Reading a minibinder interface with UPF0102 protein KC933_25315

A methionine on a target helix is the landmark of this site, which also takes in helical arginines, hydrophobic strand residues and nearby loops. The target is UPF0102 protein KC933_25315 from Myxococcia, possibly one domain of it, and the binder is a helical protein of 68 residues. Every structure and binding verdict here comes from computation rather than experiment.

Target sequence: MPSPTQTFGYAQEMVAEDHLIRAGYHIIERNWRAAGAEIDRVAWDGEILCFVEVRARSRRDYGRPEETVGRAKQRHVVRAATAFLMAFAPGALPMVRFDVVSVQPTPDGEWAVSLFKDAFDAGH

Starting binder: MEARLRTLVRLGRGLAADSARSNPELAEELRFHADRLERLVDEGADPEVLERAEEEALERVRRALRSQ

At the outset, the binder's first helix runs from the target's L93 and M95, past V96, to R75 and R79. Its third helix rests against the target's M86. Each step makes one or more swaps in the parent sequence, meaning the best binder so far, and is judged against it.

Step 1. Does swapping A to L at position 17 weaken or strengthen the binder's predicted association with the target? Result: It strengthens it. On the binder's first helix, alanine only grazes the target's R75, whereas leucine settles against the target's loop at G123. The longer nonpolar side chain probably covers surface that a methyl group cannot reach. Although the binder's A3 loses its contact with the target's M95, L17 joins the parent sequence.

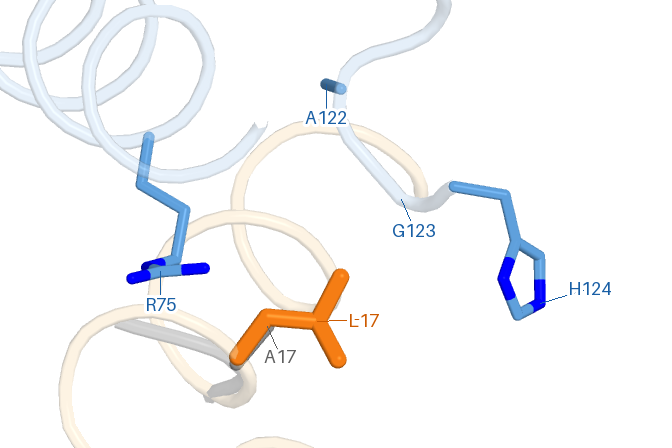
A to L at position 17 near the target's R75, G123 and H124, with the old side chain gray, the new one orange and target residues blue. These views use one predicted model apiece and draw its polar contacts as dashes; the text counts only contacts that most of the models share.

Step 2. Judge the swap of R to Y at position 62: does predicted binding drop? Result: Yes, it drops sharply. The arginine, on the binder's third helix, has no lasting contact with the target. Tyrosine reaches the target's M86, while the binder's Q68 leaves the target's R79. An aromatic ring is normally a good partner for methionine, so these contacts do not readily explain the fall. The parent sequence stays.

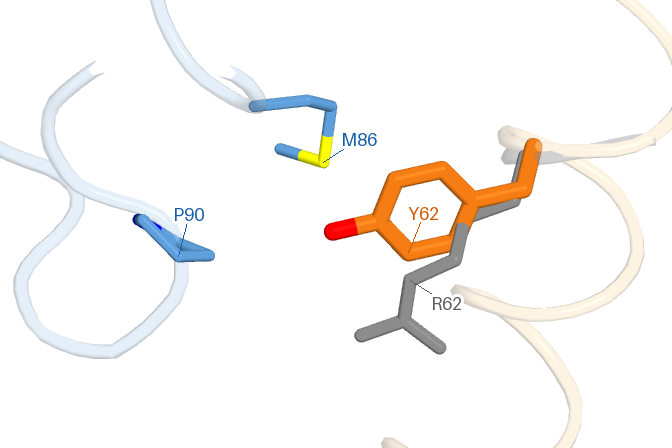
R to Y at position 62, with the target's M86 and P90.

Step 3. Is A to I at position 3 a predicted upgrade over the parent sequence? Result: Yes, a large one. Near the start of the binder's first helix, alanine hardly reaches the target's M95. Isoleucine lies against both P94 and M95, and its branched hydrocarbon seems well suited to that nonpolar stretch of target loop. The binder's Q68 again leaves the target's R79, so that loss alone is unlikely to explain step 2. I3 is carried forward.

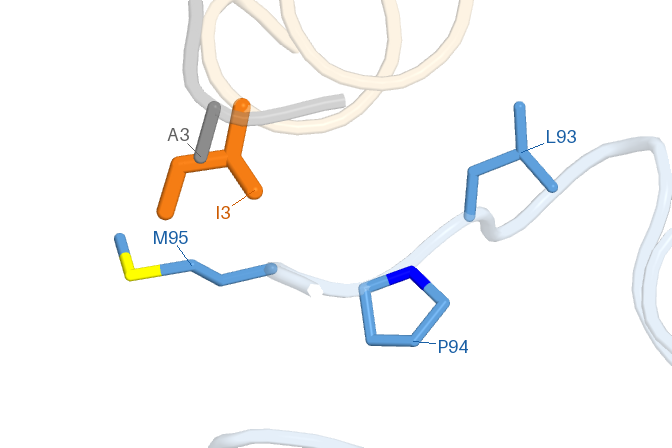
A to I at position 3, with the target's L93, P94 and M95.

Step 4. Does R to P at position 4 weaken or strengthen the modelled association? Result: It weakens it greatly. The binder's arginine lies along the target's loop at G91 and L93, but proline only brushes L93. The binder's I3 also loses the target's P94, and renewed contact between binder Q68 and target R79 does not compensate. Losing arginine's reach is a likely cause, and proline may also disturb the helix. R4 stays.

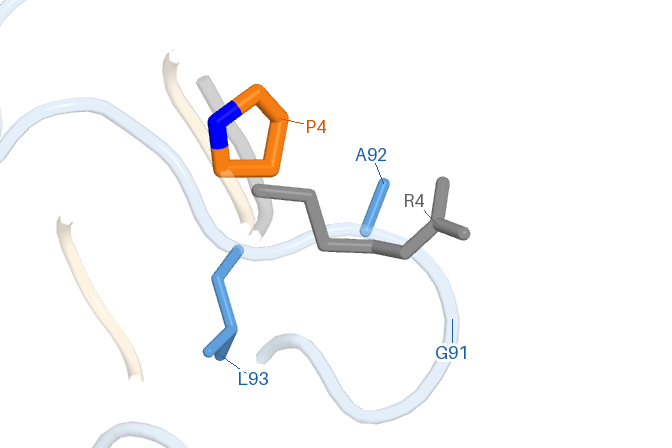
R to P at position 4, with the target's G91, A92 and L93.

Step 5. Judge I to M at position 3, R to S at position 10 and G to A at position 14 together: does predicted binding drop? Result: Yes, steeply, and the variant cannot be placed reliably on the target. In the parent sequence, I3 covers the target's P94 and M95, and G14 sits close to the target's V78. The binder's R10 hydrogen-bonds to the backbone of target V96 and forms a salt bridge with target D121. Serine cannot replace that charge, but the blame cannot be divided among these first-helix swaps. None is kept.

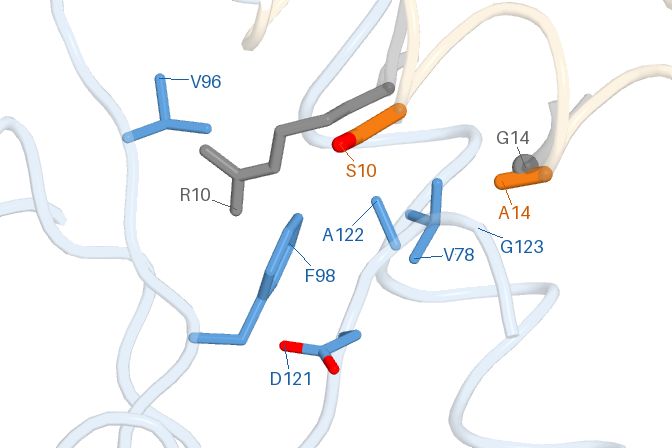
R to S at position 10 and G to A at position 14, with the target's V78, V96, F98 and D121.

Step 6. Is A to E at position 20 an upgrade for predicted binding? Result: No, it's a sideways move. This position on the binder's first helix makes no persistent target contact with either side chain, so the added charge presumably has little to act on. The parent sequence keeps A20.

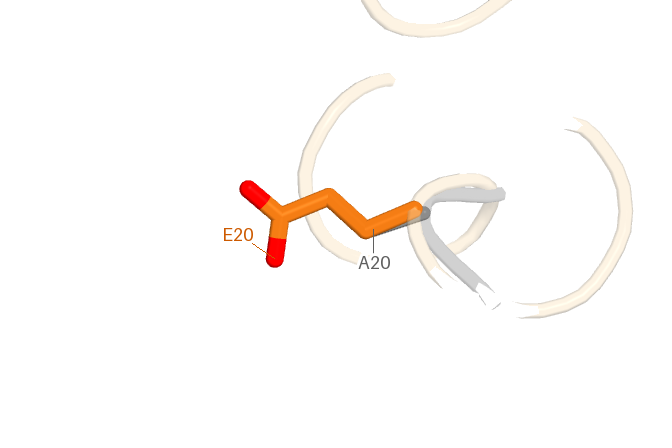
A to E at position 20, with no target residue near enough to draw.

Step 7. Does R to E at position 52 weaken or strengthen the computed association? Result: It does neither. The swap reverses a charge on the binder's third helix, but neither residue engages the target, which probably explains the indifference. R52 stays.

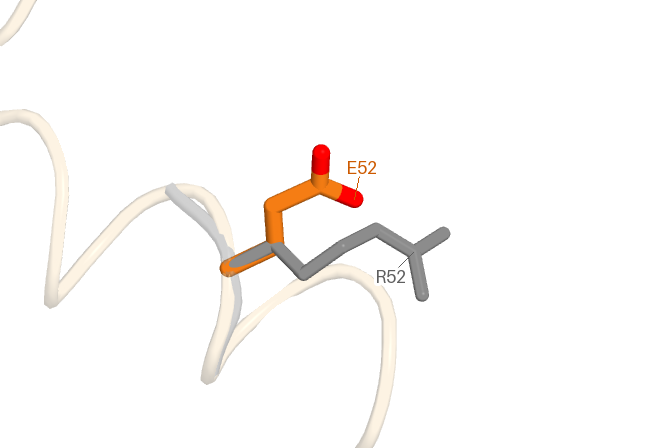
R to E at position 52, with no target residue within drawing range.

Step 8. Judge G to Q at position 14: does modelled binding drop? Result: Yes, it drops far, and no trustworthy binding arrangement emerges. The binder's glycine lightly touches the target's V78, A122 and G123. A residue with no side chain may be what lets the first helix lie so close to them, in which case glutamine would crowd the fit. G14 stays.

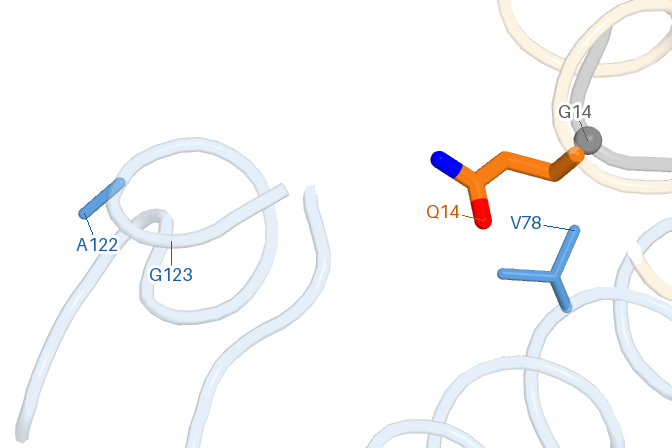
G to Q at position 14, with the target's V78, A122 and G123.

Step 9. Are R to Q at position 13, L to F at position 65 and Q to R at position 68 together a predicted upgrade? Result: No, they're a large downgrade, and the binder's placement becomes uncertain. In the parent sequence, R13 touches the target's G123 and the terminal Q68 skims the target's A35, G36 and R79. The binder's L65 nestles against target T82, A83 and M86, with a backbone hydrogen bond to R79. Phenylalanine could be too bulky there, or the new arginine could repel the target's R79, but neither effect is isolated. All are dropped.

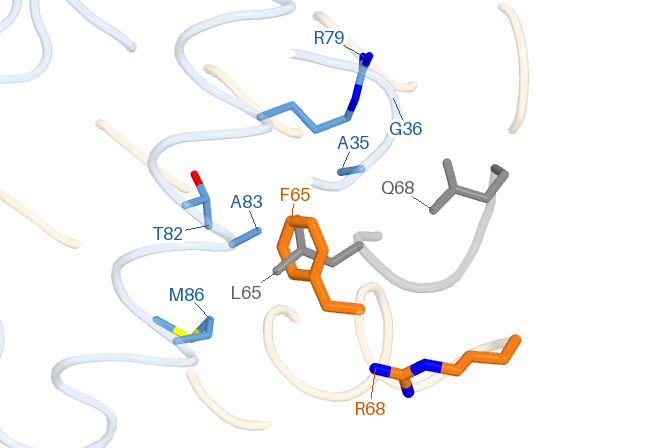
L to F at position 65 and Q to R at position 68, with the target's A35, R79, T82, A83 and M86.

Step 10. Do T to F at position 7, G to P at position 14 and L to I at position 65 weaken or strengthen the predicted association? Result: They weaken it severely, leaving no dependable model of the complex. The binder's T7 fits against the target's L93 and V96 and hydrogen-bonds to the backbone of P94. Phenylalanine adds bulk and lacks the hydroxyl. Proline could also kink the first helix, and isoleucine reshapes the side chain facing the target's M86, so any swap might be responsible. The parent sequence stands.

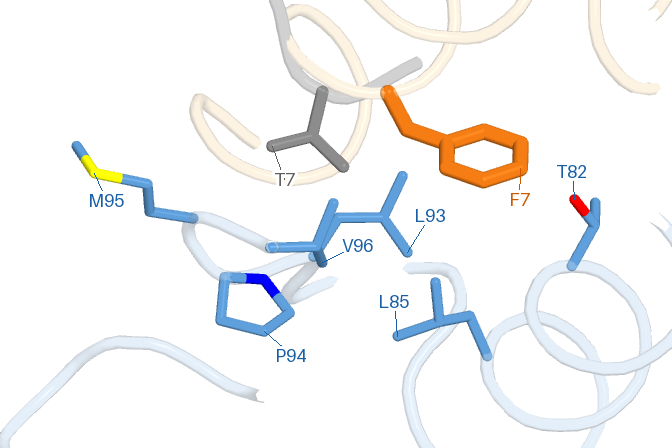
T to F at position 7, overlaid on the parent's pose, with the target's L93, P94 and V96.

Step 11. Judge I to R at position 3, T to A at position 7 and V to I at position 61: does computed binding drop? Result: Yes, heavily, and the binder finds no convincing position. Arginine puts a charge where the binder's I3 meets the target's nonpolar P94 and M95. Alanine removes the hydroxyl of binder T7, and isoleucine enlarges the residue touching target M86. Each is a plausible cost, though none is tested alone, and none is retained.

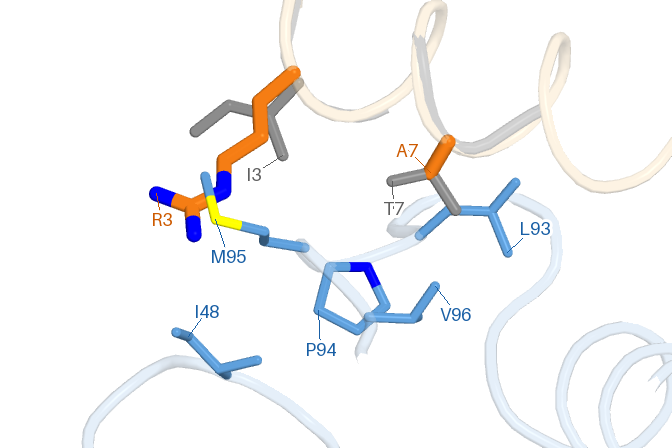
T to A at position 7 and I to R at position 3, overlaid on the parent's pose, with the target's L93, P94, M95 and V96.

Step 12. Is G to M at position 14 an upgrade in predicted binding? Result: No, it's a downgrade. Methionine reaches the target's V78 and F98, and the binder's R10 gains a salt bridge with target D118. However, binder L8 loses target L93, and binder L11 loses target T82. The first helix appears to shift to make room, giving up established contacts for new ones. Glycine remains.

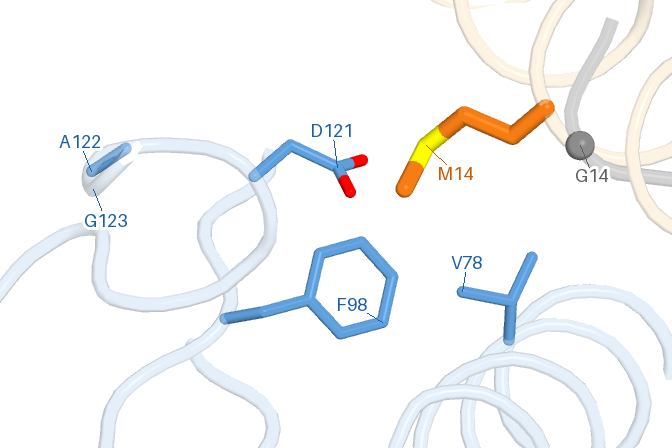
G to M at position 14, with the target's V78, F98 and A122.

Step 13. Do L to M at position 11, R to Y at position 60 and R to Y at position 62 weaken or strengthen the modelled association? Result: They strengthen it. The binder's L11 touches the target's T82 and L85, and the longer, flexible methionine adds A81 and F98, spanning target helix and strand. On the third helix, Y62 meets the target's M86 where arginine only skirted P90, while position 60 remains away from the target. Binder L8 loses target L93. M11 is a tempting explanation, since Y62 alone fares badly in step 2, but the parent differs and no swap is isolated here. All three enter the parent sequence.

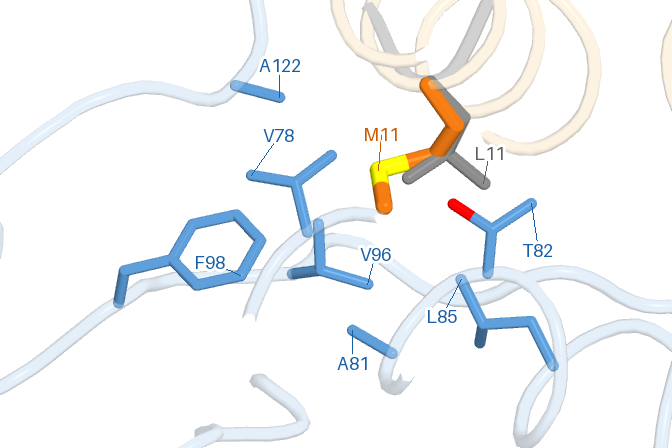
L to M at position 11, with the target's A81, T82, L85 and F98.

Step 14. Judge M to F at position 11, L to A at position 17 and Q to R at position 68: does predicted binding drop? Result: Yes, by a wide margin, with no reliable docking. A rigid ring may not fit where the binder's M11 reaches between the target's L85 and F98. Alanine removes the leucine that now touches target G123 and H124, reversing step 1, and arginine brings positive charge near target R79. Their separate effects are unknown, and the parent sequence is unchanged.

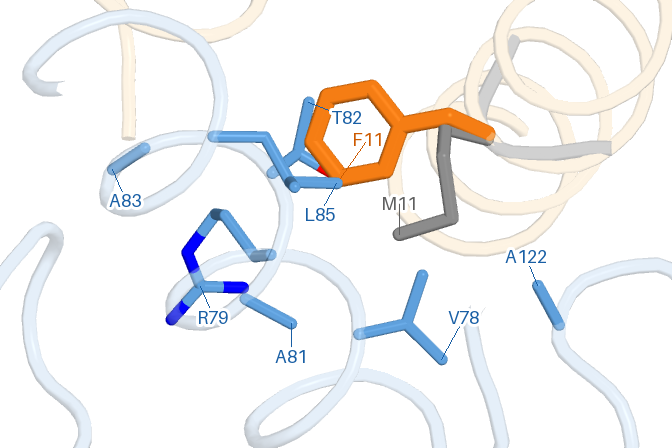
M to F at position 11, overlaid on the parent's pose, with the target's V78, A81, T82 and L85.

Step 15. Is L to M at position 65 a predicted upgrade over the parent sequence? Result: No, it's a major downgrade, and the modelled placement is no longer dependable. The binder's leucine sits against the target's T82, A83 and M86. Methionine is similarly hydrophobic but unbranched and more flexible, which suggests that this patch depends on leucine's shape. L65 stays.

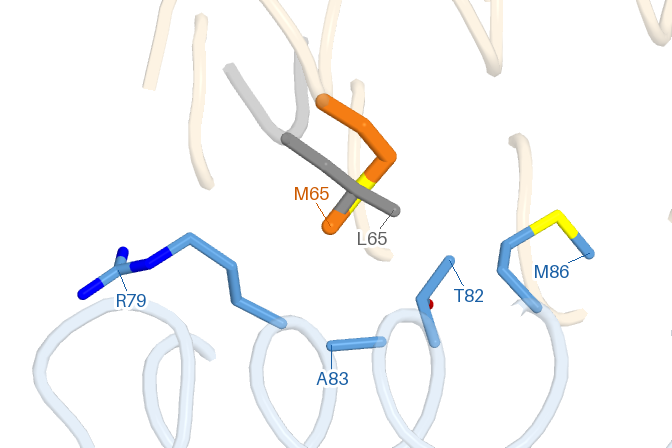
L to M at position 65, with the target's R79, T82, A83 and M86.

Step 16. Do G to F at position 14, L to M at position 58 and L to V at position 65 weaken or strengthen the computed association? Result: They weaken it greatly. The binder's F14 touches the target's V78, F98 and the stretch from F120 to A122. Binder M58 keeps the contact with target M86, but the shorter V65 loses it. Along the first helix, R10 gains target D118 and L17 gains target A122, while I3 loses P94, R4 loses G91 and R10 no longer rests against V96. As in step 12, the helix seems displaced, though the other swaps may share the blame. None is adopted.

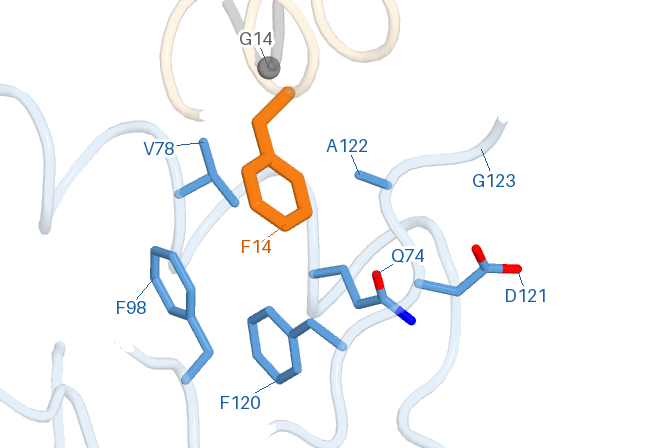
G to F at position 14, with the target's V78, F98, F120, D121 and A122.

Step 17. Judge R to M at position 4: does modelled binding drop? Result: Yes, it plunges, and the binder's position is left in doubt. The binder's arginine lies against the target's G91 and L93. Methionine is long and helix-friendly, so the proline result in step 4 is probably more than a backbone effect. Arginine's charged tip may matter, although its contacts do not show how. R4 is retained.

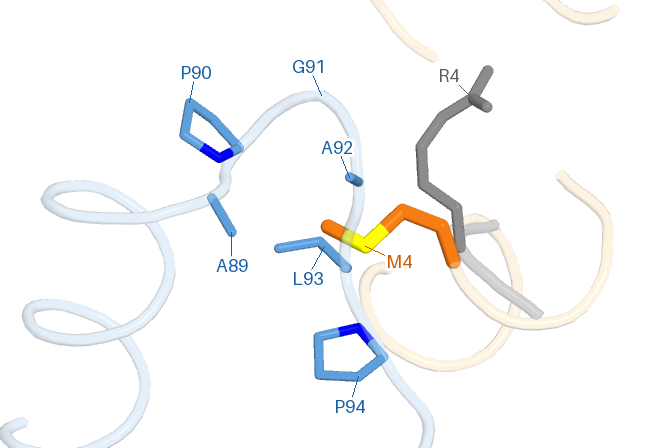
R to M at position 4, overlaid on the parent's pose, with the target's P90, G91, A92 and L93.

Step 18. Are G to R at position 14, L to V at position 17 and D to S at position 18 a predicted upgrade? Result: No, they're a steep downgrade, without a credible bound arrangement. Arginine fills the tight space beside the target's V78, and valine shortens the side chain reaching target G123 and H124. Serine cannot make the salt bridge between binder D18 and target R79. Any of these first-helix swaps could contribute, and none is kept.

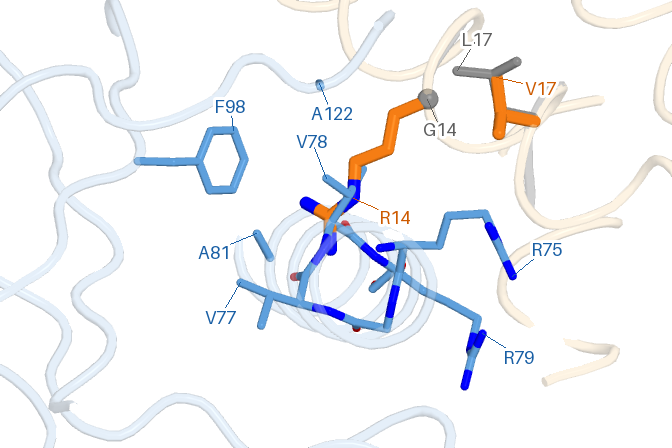
G to R at position 14 and L to V at position 17, with the target's R75, V78, R79 and A122.

The best design overall is the one from step 13, which differs from the start by I3, M11, L17, Y60 and Y62. Its predicted binding is far better than the starting binder's, and its interface is modelled with confidence.

Final binder: MEIRLRTLVRMGRGLALDSARSNPELAEELRFHADRLERLVDEGADPEVLERAEEEALEYVYRALRSQ

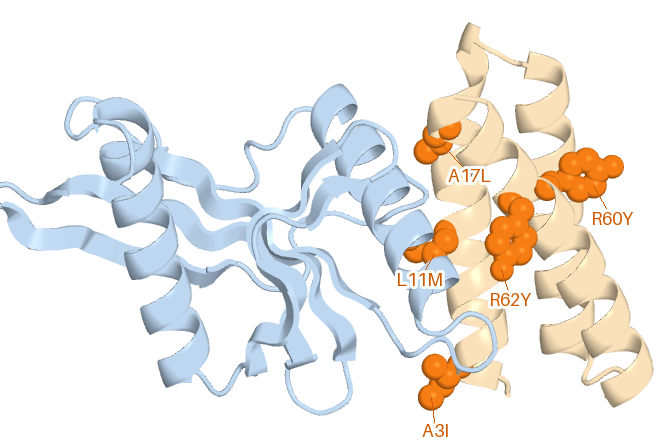
The whole final complex, with the target pale blue, the binder pale orange and side chains that differ from the start as orange spheres.

The predictions favor a first helix that lies close to the target, with nonpolar side chains of the right reach. These are isoleucine at position 3 for the target's P94 and M95, and leucine at 17 for its G123 and H124. Methionine at 11 spans the target's L85 and F98, though its benefit is seen only in combination. Arginine at 4 is preferred against the target's G91 and L93. The best design also keeps T7 and R10 for hydrogen bonds to the target backbone, and R10 and D18 for salt bridges with target D121 and R79, although none of these is swapped alone.

On the third helix, the predictions favor leucine at 65, with L58, V61 and Y62 also gathered around the target's M86. Y62 is supported only alongside the other swaps of step 13. Charge changes at binder positions 20 and 52 make little computed difference. The swaps to avoid are replacing R4, reshaping L65 and putting a side chain at G14, where even added contacts come with weaker predicted binding.